# Reshaping a nanobody against a bacterial phosphatase

The surface this nanobody covered was a stretch of exposed loop, bordered by helices and a strand, where acidic and amide side chains mixed with hydrophobic ones. It belongs to a phosphorylated carbohydrates phosphatase from Acidimicrobiaceae. Every structure and binding outcome here was computed, and none was measured.

Target sequence: MVLRAVFFDVDGTMAETEREGHRVAYNAAFKELGYPVSWDVDLYGELLAVMGGKERIRHYWAEHPELKSLDELDVERIHDVKARHFSDLVEKGSIGLRIGVRRLLDELASREVPVSIASTITFEGLDALLRKNLGDNWQDRFQFLGIGDVVPVKKPDPAIYRWLLGQHQVDPLSVVTIEDTRAGLLASVGAGIATLITPSDYSKDQDFSEAACVASSLGDPGQLARWRLASGAEGSGIIDVGFLEKLVSVR

Starting nanobody: QVQLVESGGGLVQAGGSLRLSCAASGLTFSFYTMGWFRQAPGKEREFVAAIIYQGYPNYADSVKGRFTISRDNSKNTQYLQMNSLKPEDTAVYYCAATRGASTTRANRYDYWGQGTQVTVSS

Numbering runs sequentially along each chain, with no antibody scheme, so every residue mentioned from 123 upward is the target's. In the starting model, the binder's CDR3 followed the target from Gln139 to Gln143, while CDR2 reached Phe123, Leu145 and Trp163. Each trial modified the current lead and was compared with it.

## CDR3 along the target's loop

With T104F in place, the binder was predicted to fall far short of the starting design. Thr104 had hydrogen-bonded to the target's Asp140 through both its backbone and its side chain. Phenylalanine has no hydroxyl to offer a carboxylate and needs much more room, which may explain why no reliable bound arrangement emerged. Threonine stayed.

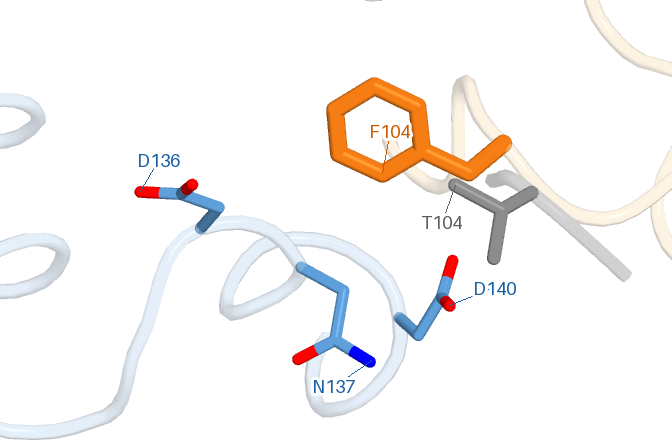
T104F near the target's Asp136, Asn137 and Asp140, with the old side chain gray, the new one orange and target residues blue. Throughout, dashed lines are the polar contacts of just the one model drawn; the description keeps to bonds found in a majority of the models.

The G100S variant was a stronger predicted binder than the starting design. Gly100 had only grazed the target's Gln143 and Phe144, whereas serine rested against Gln143 and hydrogen-bonded to its backbone. Nearby, the binder's Ser102 traded a bond to Gln139 for one to Asp140, Thr103 switched to holding Asp140 through its backbone, and Arg108 let go of Phe142. The added hydroxyl, perhaps with a less flexible backbone, plausibly settled the loop. This became the current lead.

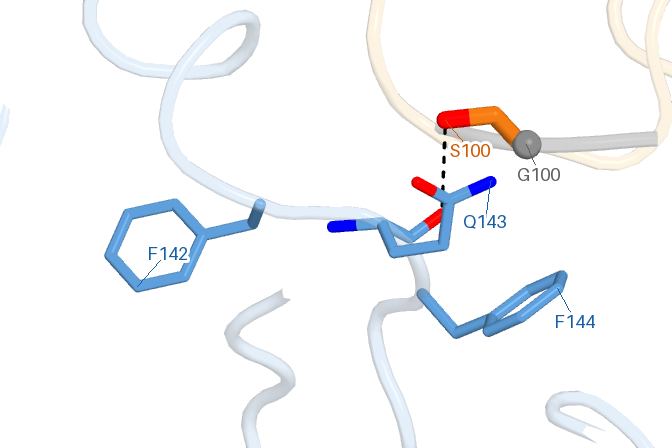
G100S beside the target's Phe142, Gln143 and Phe144.

Predicted binding by the variant carrying A101V and R105L surpassed that of the current lead. The binder's Ala101 had paired backbone to backbone with Gln143 and lain against Phe144 and Leu145. Valine kept all of this, extended its packing to Phe142 and added a bond from its backbone to Gln139, as might be expected if it filled a hydrophobic niche more fully. Leu105 leaned on Asp140 as arginine had. This trial could not divide the credit, and both changes were carried forward.

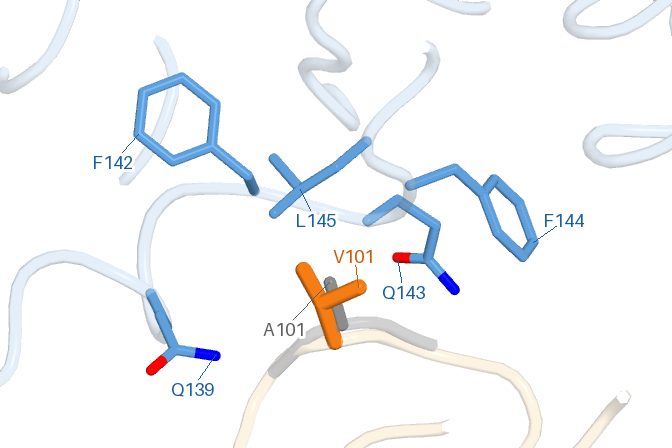
A101V among the target's Gln139, Phe142, Gln143, Phe144 and Leu145.

With R99Q in place, the binder underperformed the current lead in the prediction. Arg99 had hydrogen-bonded to Gln167 on a target helix. Glutamine, probably too short to span that gap, merely brushed Phe144, and the binder's Arg108 also lost its bond to the Asp140 backbone. Arginine was retained.

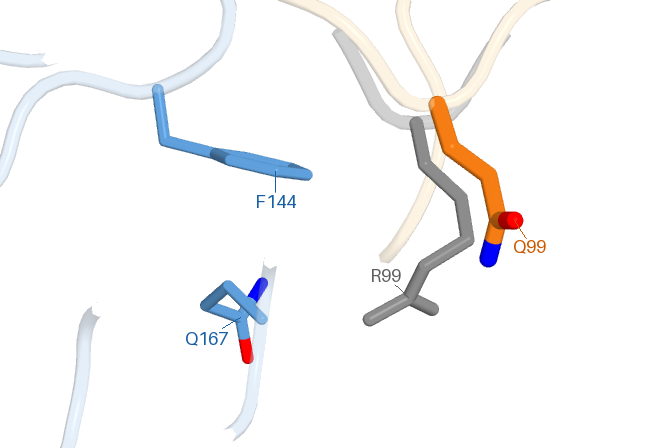
R99Q with the target's Phe144 and Gln167.

## CDR2 and the far side of CDR3

The Y53P variant was computed to be a stronger binder than the current lead. By this stage, the binder's Tyr53 was hydrogen-bonding to the backbone of Leu145, while proline made no lasting contact with the target. The contacts therefore do not explain the gain, although proline's constrained ring might have favored a useful CDR2 shape. Pro53 joined the lead.

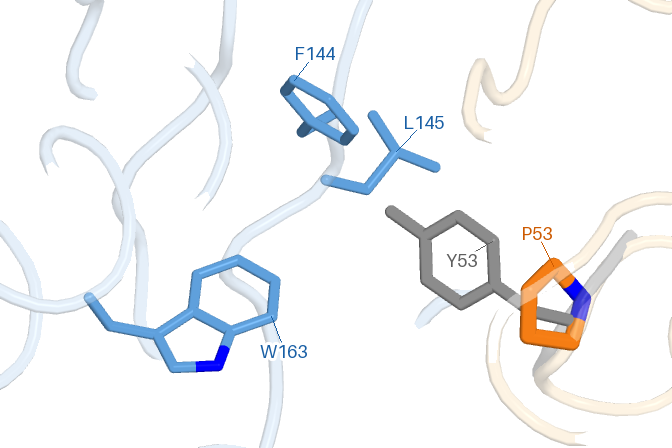
Y53P near the target's Phe144, Leu145 and Trp163.

Modelled binding by the L105R variant, which restored the original residue, trailed that of the current lead. Leucine had sat against Asp140, but arginine hardly reached it and formed no salt bridge despite the opposite charges. The binder's Ser102 shifted its bond from the Asp140 side chain to that residue's backbone, and Arg108 lost its hold there. This suggested that leucine contributed in its own right, so it stayed.

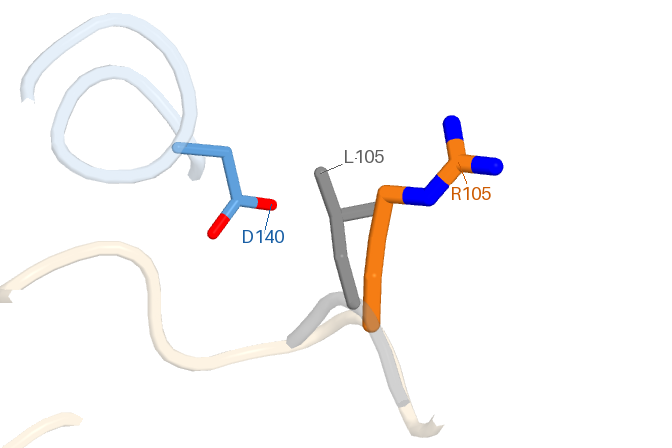
L105R next to the target's Asp140.

With I52L in place, the binder was predicted to underperform the current lead by a wide margin. Both isomers touched the target's Phe123, so the visible differences lay in CDR3: Ser102 left Asp140 for the backbone of Phe142, and Arg108 lost its bond to Asp140. Isoleucine branches closer to the backbone than leucine, and that shape may have helped support the neighboring loop. Ile52 was kept.

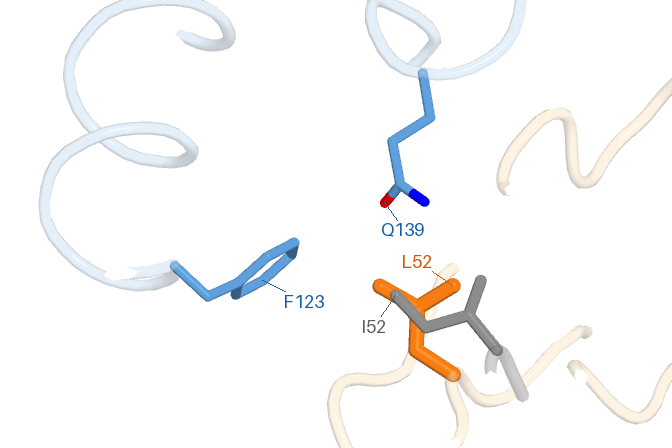
I52L with the target's Phe123 and Gln139.

The Y56F variant was about the same as the current lead in predicted binding. The binder's Tyr56 had lain across Phe123 and Glu124 and hydrogen-bonded to the latter. Phenylalanine preserved the packing without that bond, while Ser100 picked up a bond to the Phe142 backbone. The ring seemed to matter more than its hydroxyl, but with no clear gain, tyrosine remained.

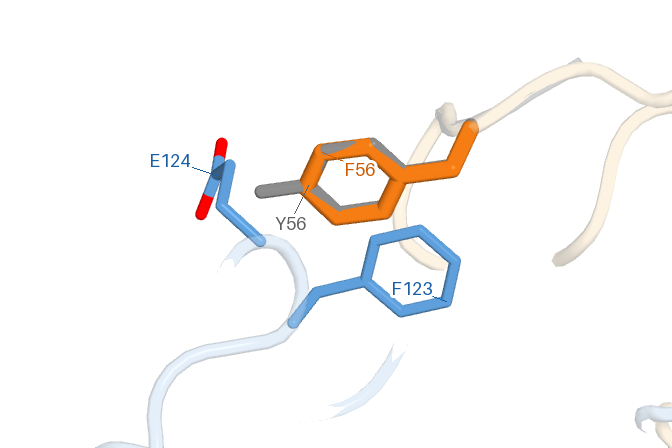
Y56F against the target's Phe123 and Glu124.

## The flanks of the interface

Computed binding by the variant combining S100G and R108K lagged far behind that of the current lead. Glycine gave up serine's bond to the Gln143 backbone, and lysine, lacking arginine's broad hydrogen-bonding head, did not maintain the bond to the Asp140 backbone. The binder's Ile52 also came away from Phe123, and a new bond from the Arg99 backbone to Gln143 did not compensate. The loss fitted the earlier benefit of serine, but lysine's share was unknown. Neither change was adopted.

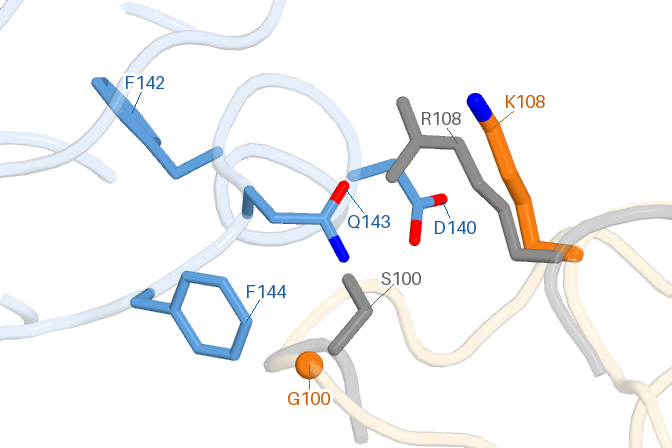
S100G and R108K around the target's Asp140, Phe142, Gln143 and Phe144.

With Y56W and L105M in place, the binder was expected to underperform the current lead. Tryptophan still met the target's Phe123 but lost both the packing and the hydrogen bond with Glu124. Methionine rested on Asp140 as leucine had, while the binder's Ser102 again moved from Asp140 to the Phe142 backbone. Either the larger ring or the more flexible chain could have been responsible, and both were dropped.

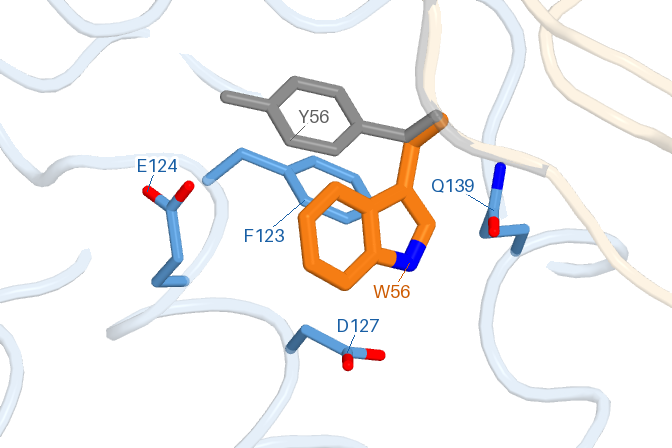
Y56W with the target's Phe123, Glu124, Asp127 and Gln139.

## The middle of CDR3

The V101G variant was a far weaker predicted binder than the current lead, and it had no dependable bound pose. The binder's Val101 had nestled against Phe142, Phe144 and Leu145 while its backbone bonded to Gln139 and Gln143. Glycine could in principle make those bonds, but it would leave the niche empty and loosen the loop. Valine stayed.

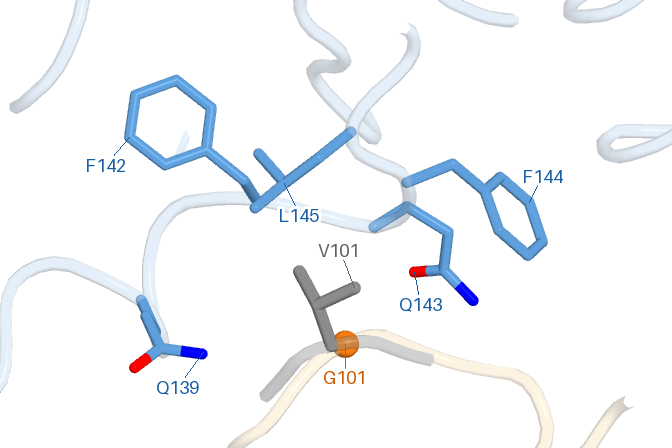
V101G laid onto the earlier design's pose, with the target's Gln139, Phe142, Gln143, Phe144 and Leu145.

Predicted binding by the variant with V101S and T103L fell far below that of the current lead. Ser101 bonded to the backbones of Gln139, Phe142 and Gln143 and still touched Leu145, but it lost the packing on both phenylalanines. Leu103 kept threonine's backbone bond to Asp140 and added contact with Gln139. The binder's Ser102 moved to the Phe142 backbone, and Arg108 released Asp140. The new contacts apparently could not offset these losses, though the two changes were confounded. Neither was kept.

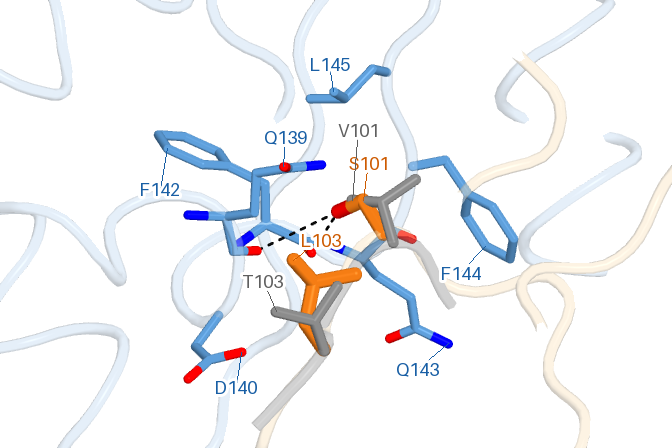
V101S and T103L along the target's Gln139, Asp140, Phe142, Gln143, Phe144 and Leu145.

With T104I in place, the binder was modelled as greatly underperforming the current lead, with no convincing docked arrangement. Isoleucine shares threonine's branching but cannot reproduce its side-chain hydrogen bond to the target's Asp140. Together with the phenylalanine result, this pointed to a need for the hydroxyl, the small size or both. Thr104 remained.

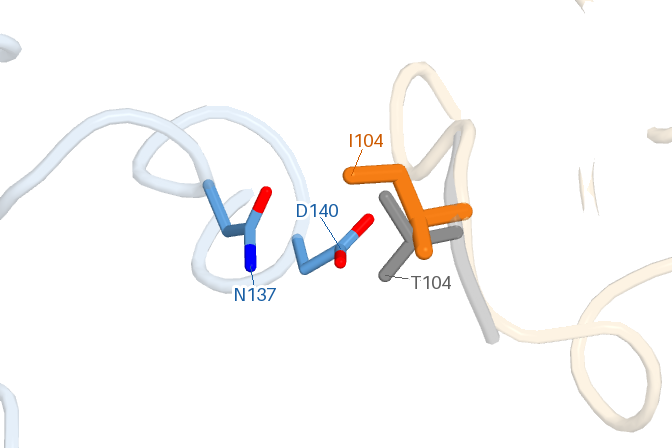
T104I beside the target's Asn137 and Asp140.

The V101W variant was predicted to be a much weaker binder than the current lead. It yielded no trustworthy pose, so its contacts could not be read. Valine had fitted against Phe142, Phe144 and Leu145 with its backbone close to the target, and an indole was probably too large to allow that approach. The change was discarded.

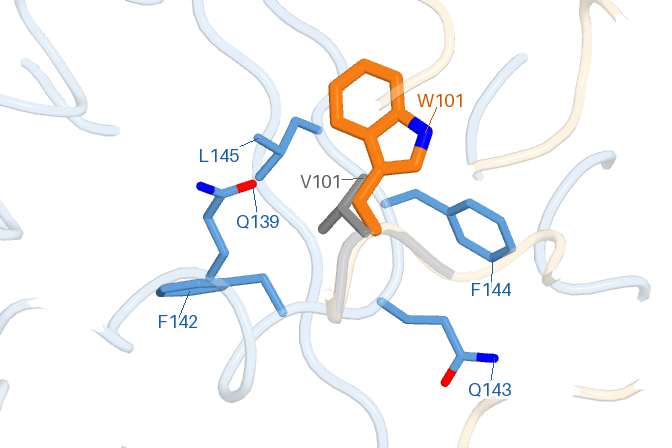
V101W with the target's Gln139, Phe142, Gln143, Phe144 and Leu145.

Modelled binding by the V101F variant trailed that of the current lead badly, again without a credible pose. A phenyl ring might seem a natural partner for the target's Phe142 and Phe144, but the niche that held valine apparently had no room for even this smaller aromatic. The lead was unchanged.

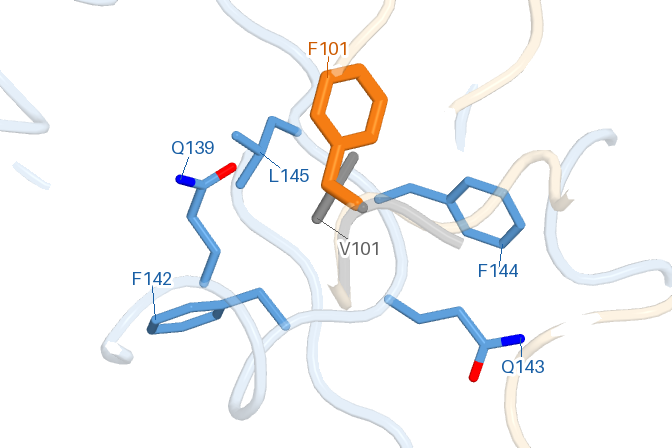
V101F with the target's Gln139, Phe142, Gln143, Phe144 and Leu145.

With V101S alone in place, the binder was computed to perform far below the current lead, and its placement was uncertain. Serine was thus enough to cause a large loss without T103L. Since alanine had been accommodated earlier, the likely problem was a polar hydroxyl facing the target's hydrophobic Phe142, Phe144 and Leu145, more than smallness alone. Valine was retained.

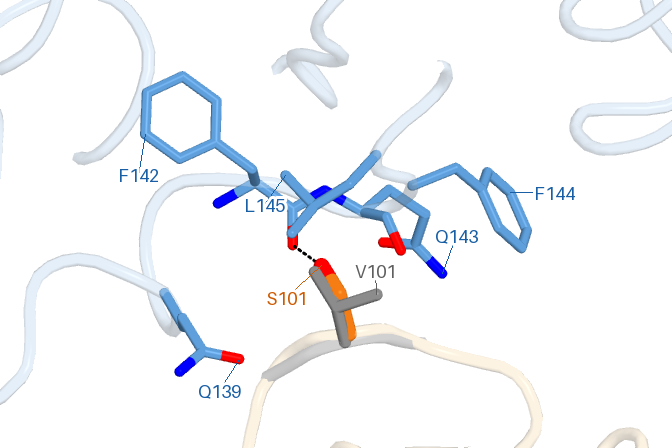
V101S with the target's Gln139, Phe142, Gln143, Phe144 and Leu145.

The L105V variant was a weaker predicted binder than the current lead. Valine still touched the target's Asp140, but the binder's Ser102 exchanged its bond to that residue for one to the Phe142 backbone. Ser102 had also lost this bond in the arginine and methionine variants, suggesting that leucine's particular shape helped hold the loop in position. Leucine stayed.

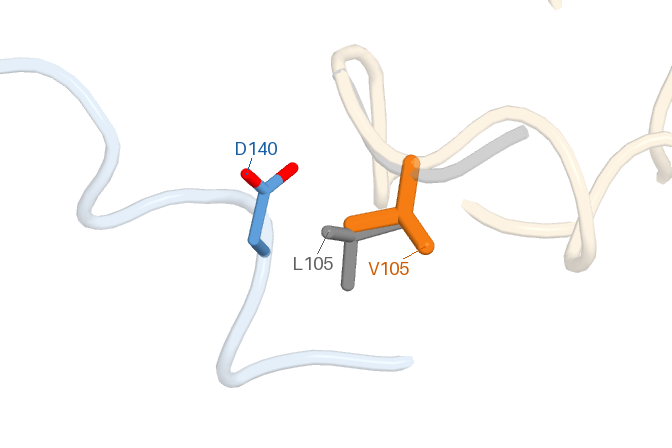
L105V next to the target's Asp140.

## What this surface asks of a binder

The best design carried Y53P, G100S, A101V and R105L. It was predicted to bind far better than the starting nanobody, although its modelled interface was only moderately certain.

Final nanobody: QVQLVESGGGLVQAGGSLRLSCAASGLTFSFYTMGWFRQAPGKEREFVAAIIPQGYPNYADSVKGRFTISRDNSKNTQYLQMNSLKPEDTAVYYCAATRSVSTTLANRYDYWGQGTQVTVSS

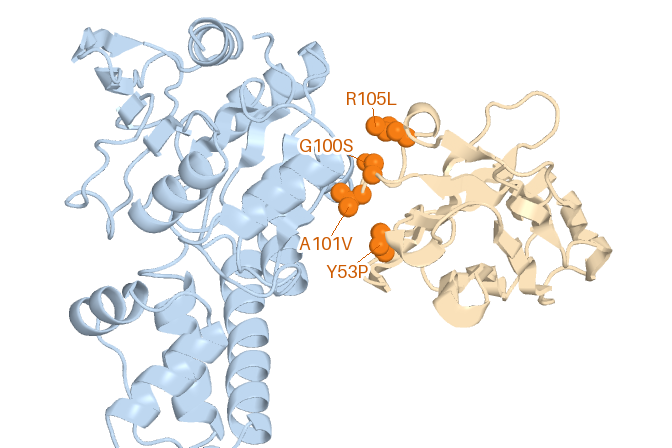
The final complex, with the target pale blue, the binder pale orange and side chains that differ from the start as orange spheres.

The predictions favored a CDR3 that followed the target's loop closely. Binder position 101 called for a compact hydrophobic side chain against Phe142, Phe144 and Leu145, with its backbone paired to Gln143. Around Asp140, the preferred arrangement combined small hydroxyl residues at 102 and 104, the backbone of Thr103, packing from Leu105 and a bond from Arg108. Ser100 added a hold on the Gln143 backbone, and the long Arg99 reached Gln167. In CDR2, the models favored isoleucine at 52 and tyrosine or phenylalanine at 56 against Phe123, with proline at 53 despite its lack of steady contact.

By the same predictions, the changes to avoid were glycine, serine or aromatics at 101, larger hydrophobic residues at 104, glutamine at 99, arginine or valine at 105, and leucine at 52. Keeping a residue's own contact was not always enough, because even conservative swaps could disturb the hydrogen bonds gathered around the target's Asp140.